The binder covers a strongly acidic face of the target, a RelE/ParE family toxin from Chloroflexota. The face is built from an N-terminal loop, the strand that follows it, and two helices with the short loop that joins them. Everything described here, structures and outcomes alike, came from computation; no assay was run.

Target sequence: MMLNERPEPVYEVKTASRRVERQLDKVDDEIYPKVAEAIESPADNPRPFGVKKLAGRVHRIRVGPYRIIYSIYDREKVVVIDKVDRRKERTHRQF

Starting antibody, heavy chain (HC) and light chain (LC) variable domains: VH: QVQLVQSGAEVQKPGASVKVSCKASGYKFTYYIINWVRQATGQGLEWMGWMNPNDDETGYAQKFQGRVTLTRNTSISTAYMELTSLRSEDTAVYYCATNTGVFYGLRAHLEYWGQGTLVTVSS VL: DIQLTQSPSSLSASVGDSVTITCRASQGIKNNLAWYQQRPGKVPEVLIYAASKLASGVPSRFSGSGSGTDFTLTISSLQPEDVATYYCQKGYFYPLTFGQGTRLEIK

Co-folded model of the target and the binder:
């Protein structure tokens, strides 16, 4: 068995804007590693276990007190991270 | 196997330009960001910029803005770094490097490195 | 831009010693720190990513810890082949930033 090649991602993951980077700055240090892993996971599977479709292309994954809102572009093989926010607010209404 | 193979050493005069190539193999070239890093003799590592081979988007370190241009040719899986208006402090080994992460800046450690290209700028 | 400051700038130790190198970020970067080893005449190689995760093929005598602004690389049971310069690197969004390096020699 020859496993020297890097696995190919199914989807490219990118942020919608620098605002998402600022939202990541606000994530608690203790839970940040899990949030980071959840943001990367759509590259391999854009609809992982626990994802919720909100409207159209828009989906949500929860990580502790945080919500990660992202859009799936299946034709383009792209996932865009729209928002990373605490669950206290109605995040999906703000698109 | 992931490989990044760079063009050979260059000697240039002050004021000239240099273009270093970096040929990728062993992975889908358009899937991962190529970074460029340089190291002057006996000095530390200095990040120069990134280039996304999928859409040719780039970002440059402030120090190099206006002098560096990062490009690619996807048909031959090759990235290029061009540095203009060379001066003696540009003498360094130039590396291309890539990262297996799929999220641009998050966990952007540089997993695979080219062998380096020595660029010497001498008067 | 976020600066990374390594300490010490250089050190000398004996085979079998345990050594610790620190990296301090000017602002919090969560766990987005990597450590590299550059042996004389070689290209840099990643040792640690995400502050504490060991890269593939790296000996277990290397370990990393820390989060936020303060990070450490520890080499337990130093070996002759560990003669190198060690760099920390911030991977928390662009621009990427390297520490100034720590040169390790064997007595």
């Amino acid at each position: 068995m020859m496993l020297n090649e890097r696995p190919e991602p199914v989807y490219e993951v990118k942020t919608a804007s620098r605002r998402v980077e600022r939202q990541l700055d606000k994530v608690d240090d203790e839970i940040y590693p899990k949030v980071a892993e959840a943001i990367e996971s759509p590259a391999d599977n854009p609809r992982p276990f626990g994802v919720k479709k909100l409207a159209g292309r828009v989906h949500r994954i929860r990580v502790g007190p945080y919500r990660i809102i992202y859009s799936i572009y299946d034709r383009e093989k792209v996932v865009v991270i729209d928002k990373v926010d605490r669950r206290k607010e109605r995040t999906h209404r703000q698109f | 196997q992931v490989q990044l193979v760079q063009s050979g050493a260059e000697v240039q005069k002050p004021g000239a330009s240099v273009k270093v190539s970096c040929k990728a193999s062993g992975y889908k070239f358009t899937y991962y960001i190529i970074n460029w890093v340089r190291q002057a003799t006996g000095q530390g590592l200095e990040w120069m910029g990134w280039m996304n081979p999928n859409d040719d988007e780039t970002g440059y370190a402030q120090k190099f803005q206006g002098r560096v241009t990062l490009t690619r040719n996807t048909s031959i899986s090759t990235a290029y770094m061009e540095l203009t208006s060379l001066r003696s402090e540009d003498t360094a080994v130039y590396y291309c490097a890539t990262n297996t992460g799929v999220f641009y800046g998050l966990r952007a450690h540089l997993e695979y490195w080219g062998q380096g290209t020595l660029v010497t700028v001498s008067s | 831009d976020i600066q990374l400051t390594q300490s010490p700038s250089s050190l000398s130790a004996s085979v079998g010693d345990s050594v610790t190198i620190t990296c301090r970020a000017s602002q919090g970067i969560k766990n987005n720190l990597a450590w590299y080893q550059q042996r004389p005449g070689k290209v840099p190689e990643v040792l640690i990513y995400a502050a504490s995760k060991l890269a593939s093929g790296v000996p277990s005598r290397f370990s990393g810890s820390g989060s936020g602004t303060d990070f450490t690389l520890t080499i337990s049971s130093l070996q002759p082949e560990d003669v190198a310069t060690y760099y920390c690197q911030k991977g928390y969004f662009y621009p990427l930033t390297f520490g100034q390096g720590t040169r390790l020699e064997i007595k």

Residues are numbered sequentially along each chain shown. Negative charge came from target E5, E8, E12, E21, D25, D29, E37, E40 and D44, with R6, K14 and K26 as the basic exceptions. HC lay over the loop, the strand and the second helix, while LC gripped the end of the first helix, the joining loop and Y32. Each variant was compared with the parent sequence, meaning the best design so far.

### HC R107L + LC F93V

This variant was predicted to bind far more weakly, so the parent sequence stayed as it was. In the parent, R107 in CDR-H3 formed a salt bridge with target E40, and F93 in CDR-L3 sat against target E21 and L24. The variant could not be placed reliably, so its new contacts are unknown. Leucine's lack of charge probably cost the E40 partnership, though the smaller valine may share the blame.

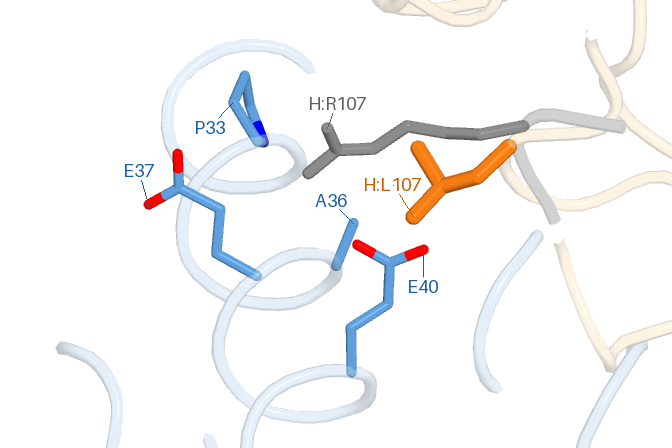
HC R107L, old side chain gray and new one orange, with target P33, A36, E37 and E40 in blue. Each close-up shows one of several predicted models, with close polar atoms joined by dashes; some don't hold up in repeat predictions, and the text doesn't count them.

### LC N32Y + LC Y92F

Predicted binding was far weaker, and the parent sequence was kept. N32 in CDR-L1 had hydrogen-bonded to target Y32. Y92 in CDR-L3 had hydrogen-bonded to D25 and to the backbone of L24 and D25. No dependable pose emerged for the variant. Phenylalanine has no hydroxyl, so lost hydrogen bonds are a likely cause, but the two mutations cannot be separated.

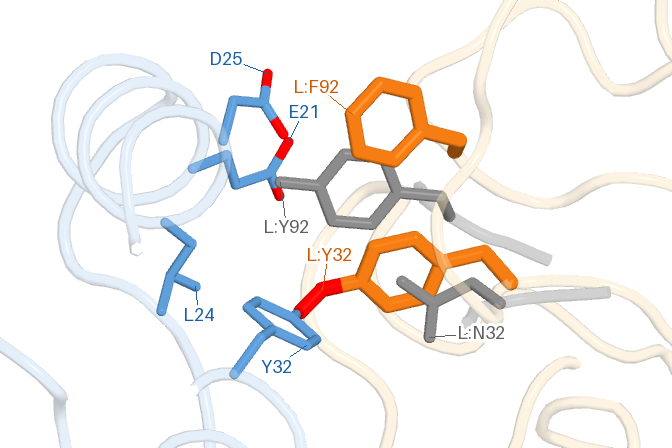
LC Y92F and N32Y near target E21, L24, D25 and Y32.

### HC L106Q + LC N31D

This variant was predicted to bind about as tightly as the parent sequence, which was not replaced. In CDR-H3, L106 had touched target A36; Q106 instead contacted target Y32 and hydrogen-bonded to it. In CDR-L1, residue 31 stayed against Y32 after the change, and neighboring K30 gained contact with D29. One mutation may have offset the other, but this variant alone could not show it.

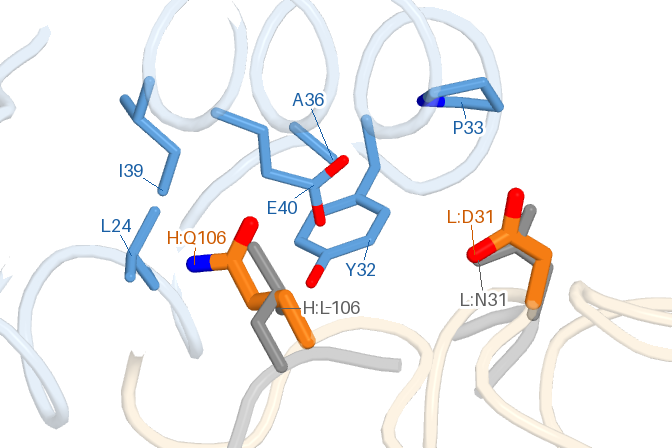
HC L106Q and LC N31D near target L24, Y32, P33, A36, I39 and E40.

### HC L106G + LC Y92V

The prediction was far weaker binding, and the parent sequence stood. L106 had touched target A36, and Y92 had supplied the hydrogen bonds to the end of the first helix. No trustworthy pose was available to show what replaced them. Neither glycine nor valine has a polar side chain, and both are smaller than what they replaced, so lost contact is the simplest inference for the pair.

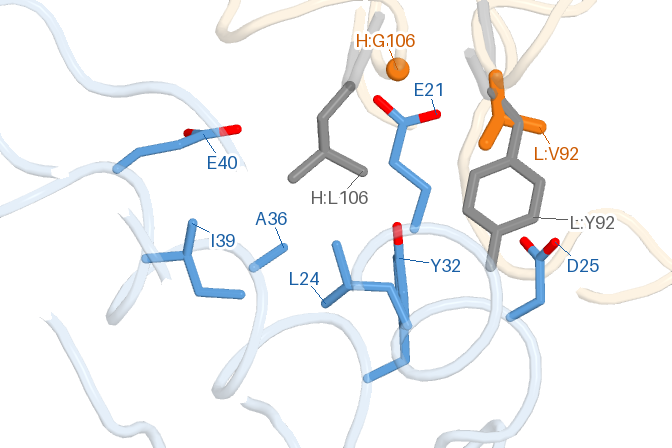
LC Y92V and HC L106G near target E21, L24, D25, Y32, A36, I39 and E40.

### HC N52D

On its own, this mutation was predicted to make binding far weaker, and it was not carried forward. N52 in CDR-H2 had hydrogen-bonded to target E12. The variant's own pose was too uncertain to interpret. Aspartate is nearly the same size as asparagine but negatively charged, so repulsion from E12 is the likely reason.

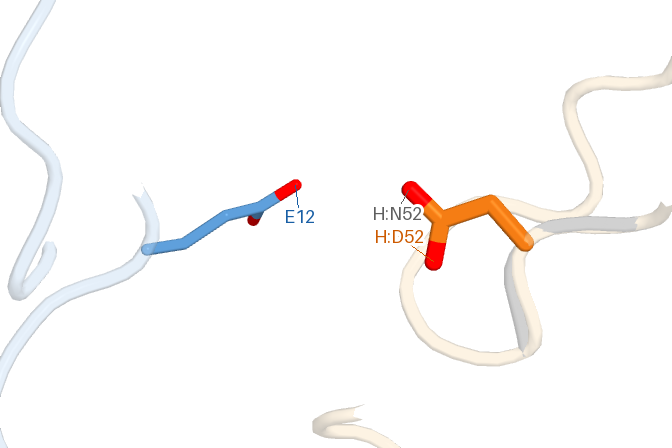
HC N52D laid onto the earlier design's pose, beside target E12.

### LC N31D

Tested without a partner, this mutation was predicted to bind more tightly, and the variant became the new parent sequence. Residue 31 rested against target Y32 both before and after, so the listed contacts do not explain the gain. Because the same mutation had brought no net gain alongside HC L106Q, that glutamine probably carried a cost.

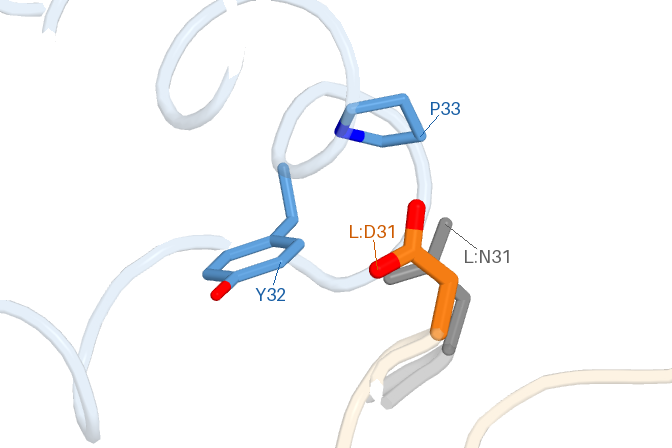
LC N31D near target Y32 and P33.

### HC K28T + HC T100R

Tighter binding was predicted again, and both mutations entered the parent sequence. K28 in CDR-H1 had made only marginal contact with target E8, whereas T28 hydrogen-bonded to it through both backbone and side chain. T100 in CDR-H3 had done little; R100 formed a salt bridge with D44 and hydrogen-bonded to the backbone of P7, despite lying near the like-charged R6. Opposite charge at D44 plausibly helped, but the mutations' shares are unknown.

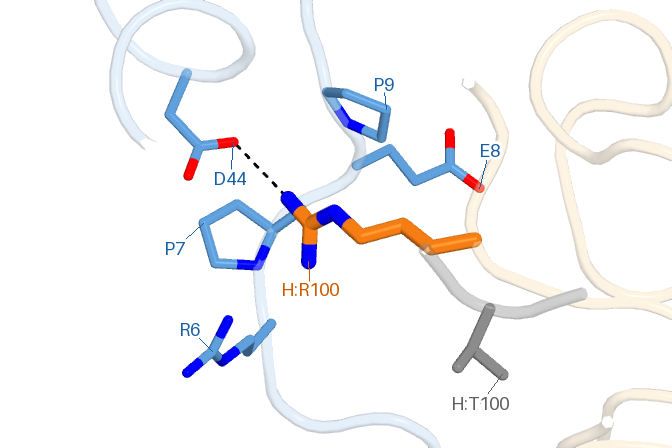
HC T100R near target R6, P7, E8, P9 and D44.

### HC R107F + LC F93K

This variant was predicted to bind far more weakly, leaving the parent sequence unchanged. R107 had hydrogen-bonded to the backbone of target P33 and lain against A36; F107 kept A36 and touched E40. K93 exchanged the contact with E21 and L24 for a salt bridge with D25. HC R100 also picked up a salt bridge with E40. These new charge pairs evidently did not compensate, perhaps because phenylalanine could not replace arginine's polar contact.

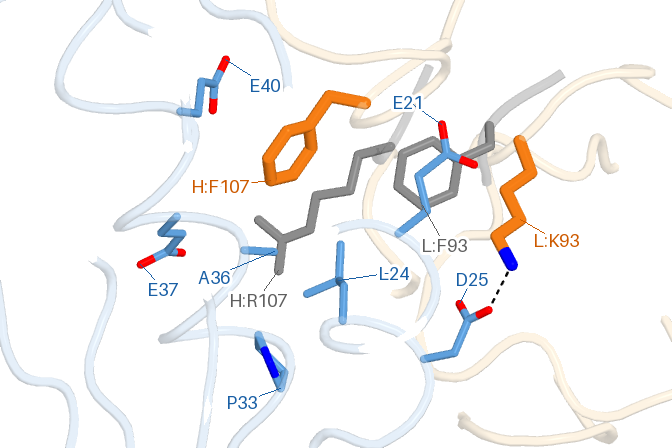
HC R107F and LC F93K near target E21, L24, D25, P33, A36, E37 and E40.

### LC S56N

Here the prediction was essentially unchanged, and the parent sequence was retained. S56 in CDR-L2 had only grazed target E5, and N56 made similarly slight contact with L3 and N4. One small polar side chain replaced another at the edge of the interface, which fits the neutral result.

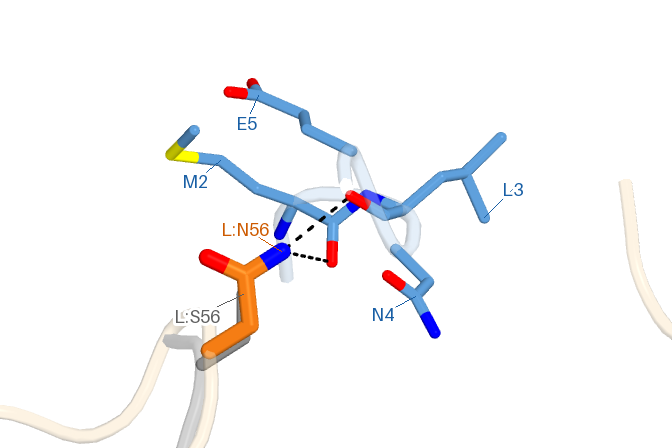
LC S56N near target M2, L3, N4 and E5.

### LC F93A

This single mutation was predicted to bind more weakly, so it was dropped. F93 had lain against target E21 and L24, while A93 held no lasting contact with the target. Nearby, Y92 lost its hydrogen bond to the backbone of D25. Alanine is probably too small to fill the space of the aromatic ring.

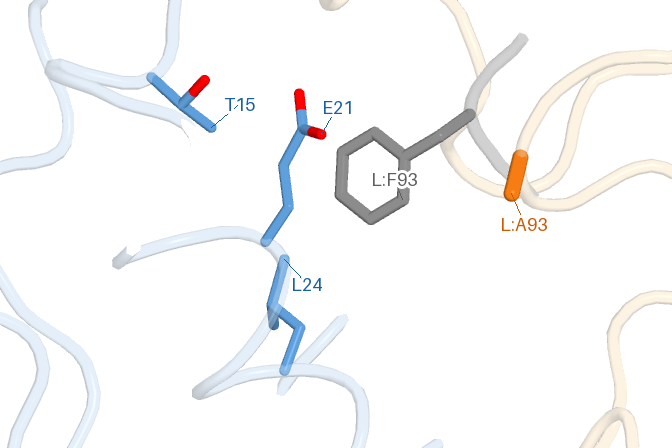
LC F93A near target T15, E21 and L24.

### HC R100N + LC D31N

Weaker binding was predicted, and the parent sequence held. N100 kept no stable target contact, giving up the salt bridge with D44 and the hydrogen bond to the backbone of P7. N31 still rested against target Y32, and LC Y92 gained contact there too. Losing the positive charge opposite D44 is a reasonable explanation, although undoing the earlier LC N31D gain may also have contributed.

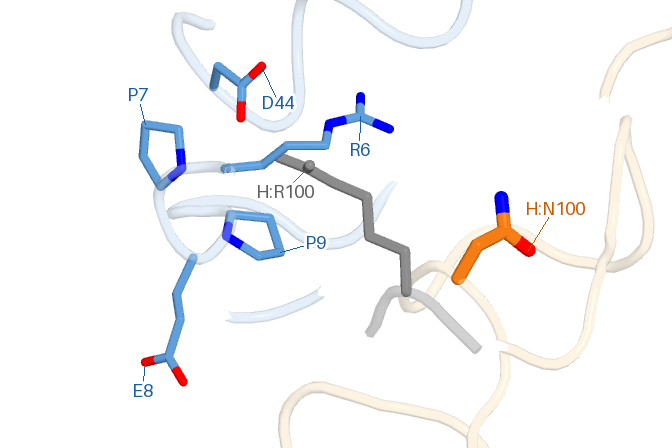
HC R100N near target R6, P7, E8, P9 and D44.

### HC Y31R + HC F103A

This variant was predicted to bind far more tightly and became the parent sequence. Y31 in CDR-H1 had touched target E8; R31 covered both E8 and P9 and hydrogen-bonded to the backbone of P9. F103 in CDR-H3 had made only slight contact with V13. With A103, both that residue and G101 formed backbone-to-backbone hydrogen bonds with V13. The smaller side chain may have let the loop approach the strand, but the gain belongs to the pair.

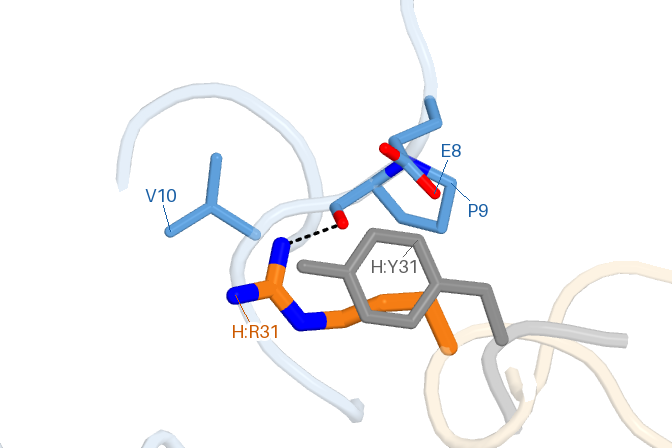
HC Y31R near target E8, P9 and V10.

### HC R31M + HC V102W

Predicted binding became far weaker, and the parent sequence was kept. M31 lost the contacts with target E8 and P9. In CDR-H3, V102 had touched V13 and E40, but W102 lay against T15, E21 and I39. The whole pose shifted, and R100 lost its salt bridge with D44, while HC E111 gained one with R6. Tryptophan's bulk may have forced the move, though methionine's part cannot be ruled out.

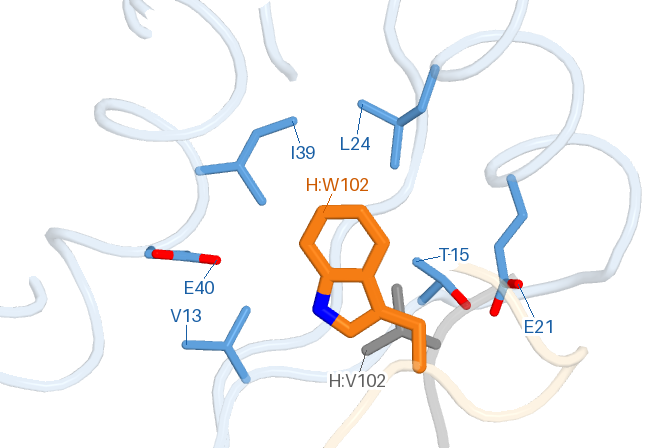
HC V102W, with the old binder laid onto the new pose, near target V13, T15, E21, L24, I39 and E40.

### LC Y92N

Alone, this mutation was predicted to weaken binding, and it was not adopted. Y92 had hydrogen-bonded to the side chain and the backbone of target D25, which N92 scarcely reached. New hydrogen bonds elsewhere, from HC N54 to E12 and from LC S56 to the backbone of N4, did not make up the difference. Asparagine is polar but much smaller than tyrosine, so reach was probably the problem.

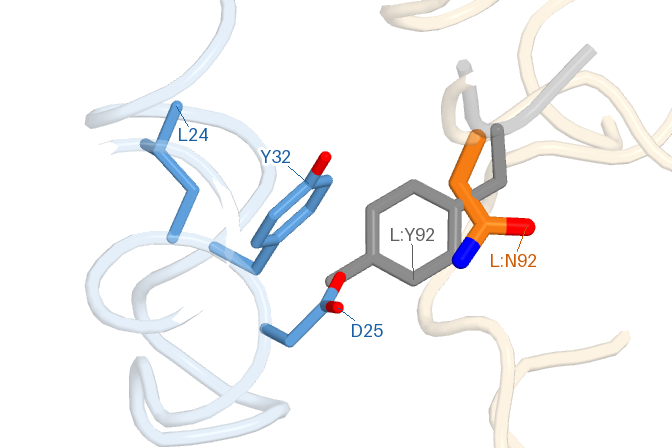
LC Y92N near target L24, D25 and Y32.

### HC N52L + HC R107S

This variant was predicted to bind far more weakly, and the parent sequence remained. N52 had hydrogen-bonded to target E12. R107 had formed a salt bridge with E40, hydrogen-bonded to the backbone of P33 and lain against A36. The variant's pose was too unreliable to show replacements. Leucine cannot form a side-chain hydrogen bond and serine carries no charge, so either loss could have mattered.

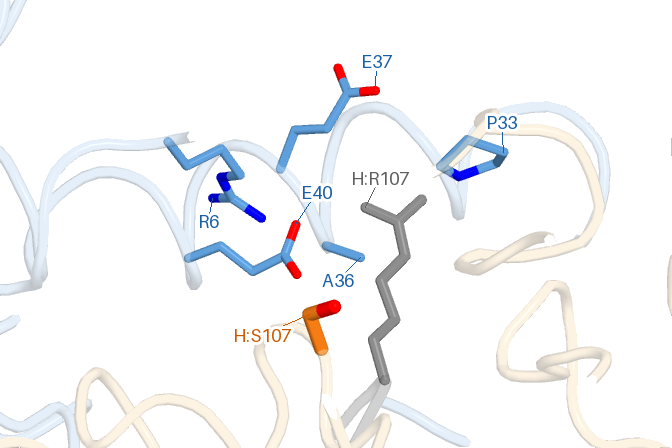
HC R107S laid onto the earlier design's pose, near target R6, P33, A36, E37 and E40.

### HC N54L + HC A103Y

The prediction was again far weaker binding, with no change to the parent sequence. At position 54 in CDR-H2, contact with target E12 was slight before and after. Y103 moved onto E40, and the backbone hydrogen bonds from residues 103 and G101 to V13 disappeared. Tyrosine's size may have kept the loop off the strand, although N54L was present too.

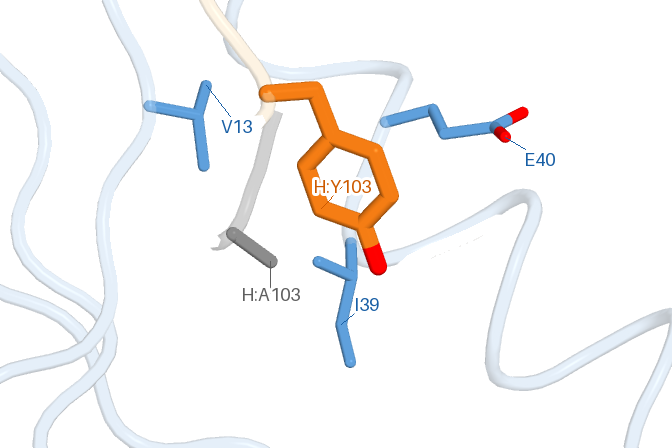
HC A103Y, with the old binder laid onto the new pose, near target V13, I39 and E40.

### HC T28I + HC I33G

Far weaker binding was predicted, so neither mutation was carried forward. I28 kept the backbone hydrogen bond to target E8 but lost the one made by threonine's side chain. Residue 33, also in CDR-H1, had no steady target contact in either form. Elsewhere, N52 lost its hydrogen bond to E12. Isoleucine's nonpolar side chain suits acidic E8 poorly, but the contacts do not reveal how much I33G contributed.

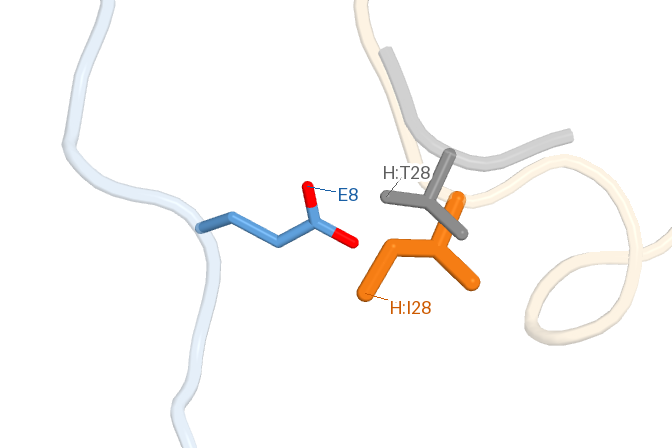
HC T28I, with the old binder laid onto the new pose, beside target E8.

### HC R100D + HC G101D

This variant was predicted to bind far more weakly, and the parent sequence stayed in place. D100 lost the salt bridge with target D44 and only brushed L3 and N4. D101 had no stable contact, so the backbone pairing of G101 with V13 was gone. Reversing the charge opposite D44 would be expected to hurt, but G101D may have done as much damage.

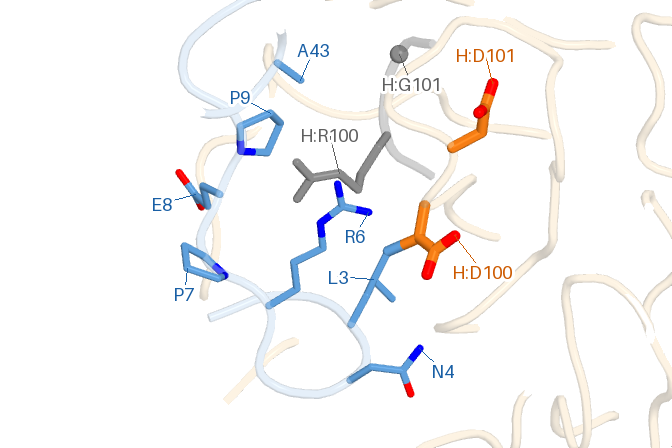
HC R100D and G101D near target L3, N4, R6, P7, E8, P9 and A43.

### The overall best

The best design was the parent sequence set by HC Y31R + F103A. It also carried HC K28T, HC T100R and LC N31D, and was predicted to bind far more tightly than the starting antibody.

Final design: VH: QVQLVQSGAEVQKPGASVKVSCKASGYTFTRYIINWVRQATGQGLEWMGWMNPNDDETGYAQKFQGRVTLTRNTSISTAYMELTSLRSEDTAVYYCATNRGVAYGLRAHLEYWGQGTLVTVSS VL: DIQLTQSPSSLSASVGDSVTITCRASQGIKDNLAWYQQRPGKVPEVLIYAASKLASGVPSRFSGSGSGTDFTLTISSLQPEDVATYYCQKGYFYPLTFGQGTRLEIK

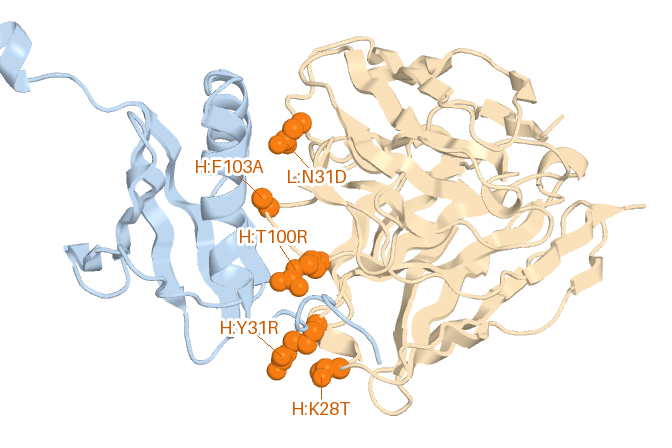
The whole final complex, target pale blue and binder pale orange, with side chains that differ from the start shown as orange spheres.

### What this target wants from a binder

The predictions favor positive charge placed against particular acids. HC R100 faced D44, and HC R107 faced E40. Every replacement tried at either position lowered predicted binding, though always with a second mutation present. HC R31 covered E8 and P9, and it too was tested only in pairs. LC K30 and K53, which paired with D29 and E37, were never changed. Charge alone was not enough, since the variant with LC F93K did badly despite a new salt bridge.

Polar, uncharged side chains suit other acidic spots. HC N52 should stay neutral and able to hydrogen-bond to E12: N52D alone was strongly unfavorable. HC T28 appeared to suit E8, with less certainty.

On LC, position 93 favors a large aromatic side chain against E21 and L24, and position 92 favors tyrosine, which reaches D25. The single mutations F93A and Y92N support both points. Aspartate at position 31 was favored on its own, for reasons the contacts leave open.

In the middle of CDR-H3, a small residue at 103 and glycine at 101 accompanied backbone pairing with V13. Bulk at 102 or 103, or an acid at 100 or 101, is best avoided, though each of those warnings comes from paired mutations. L106 is also best kept, since glutamine there probably cancelled a gain.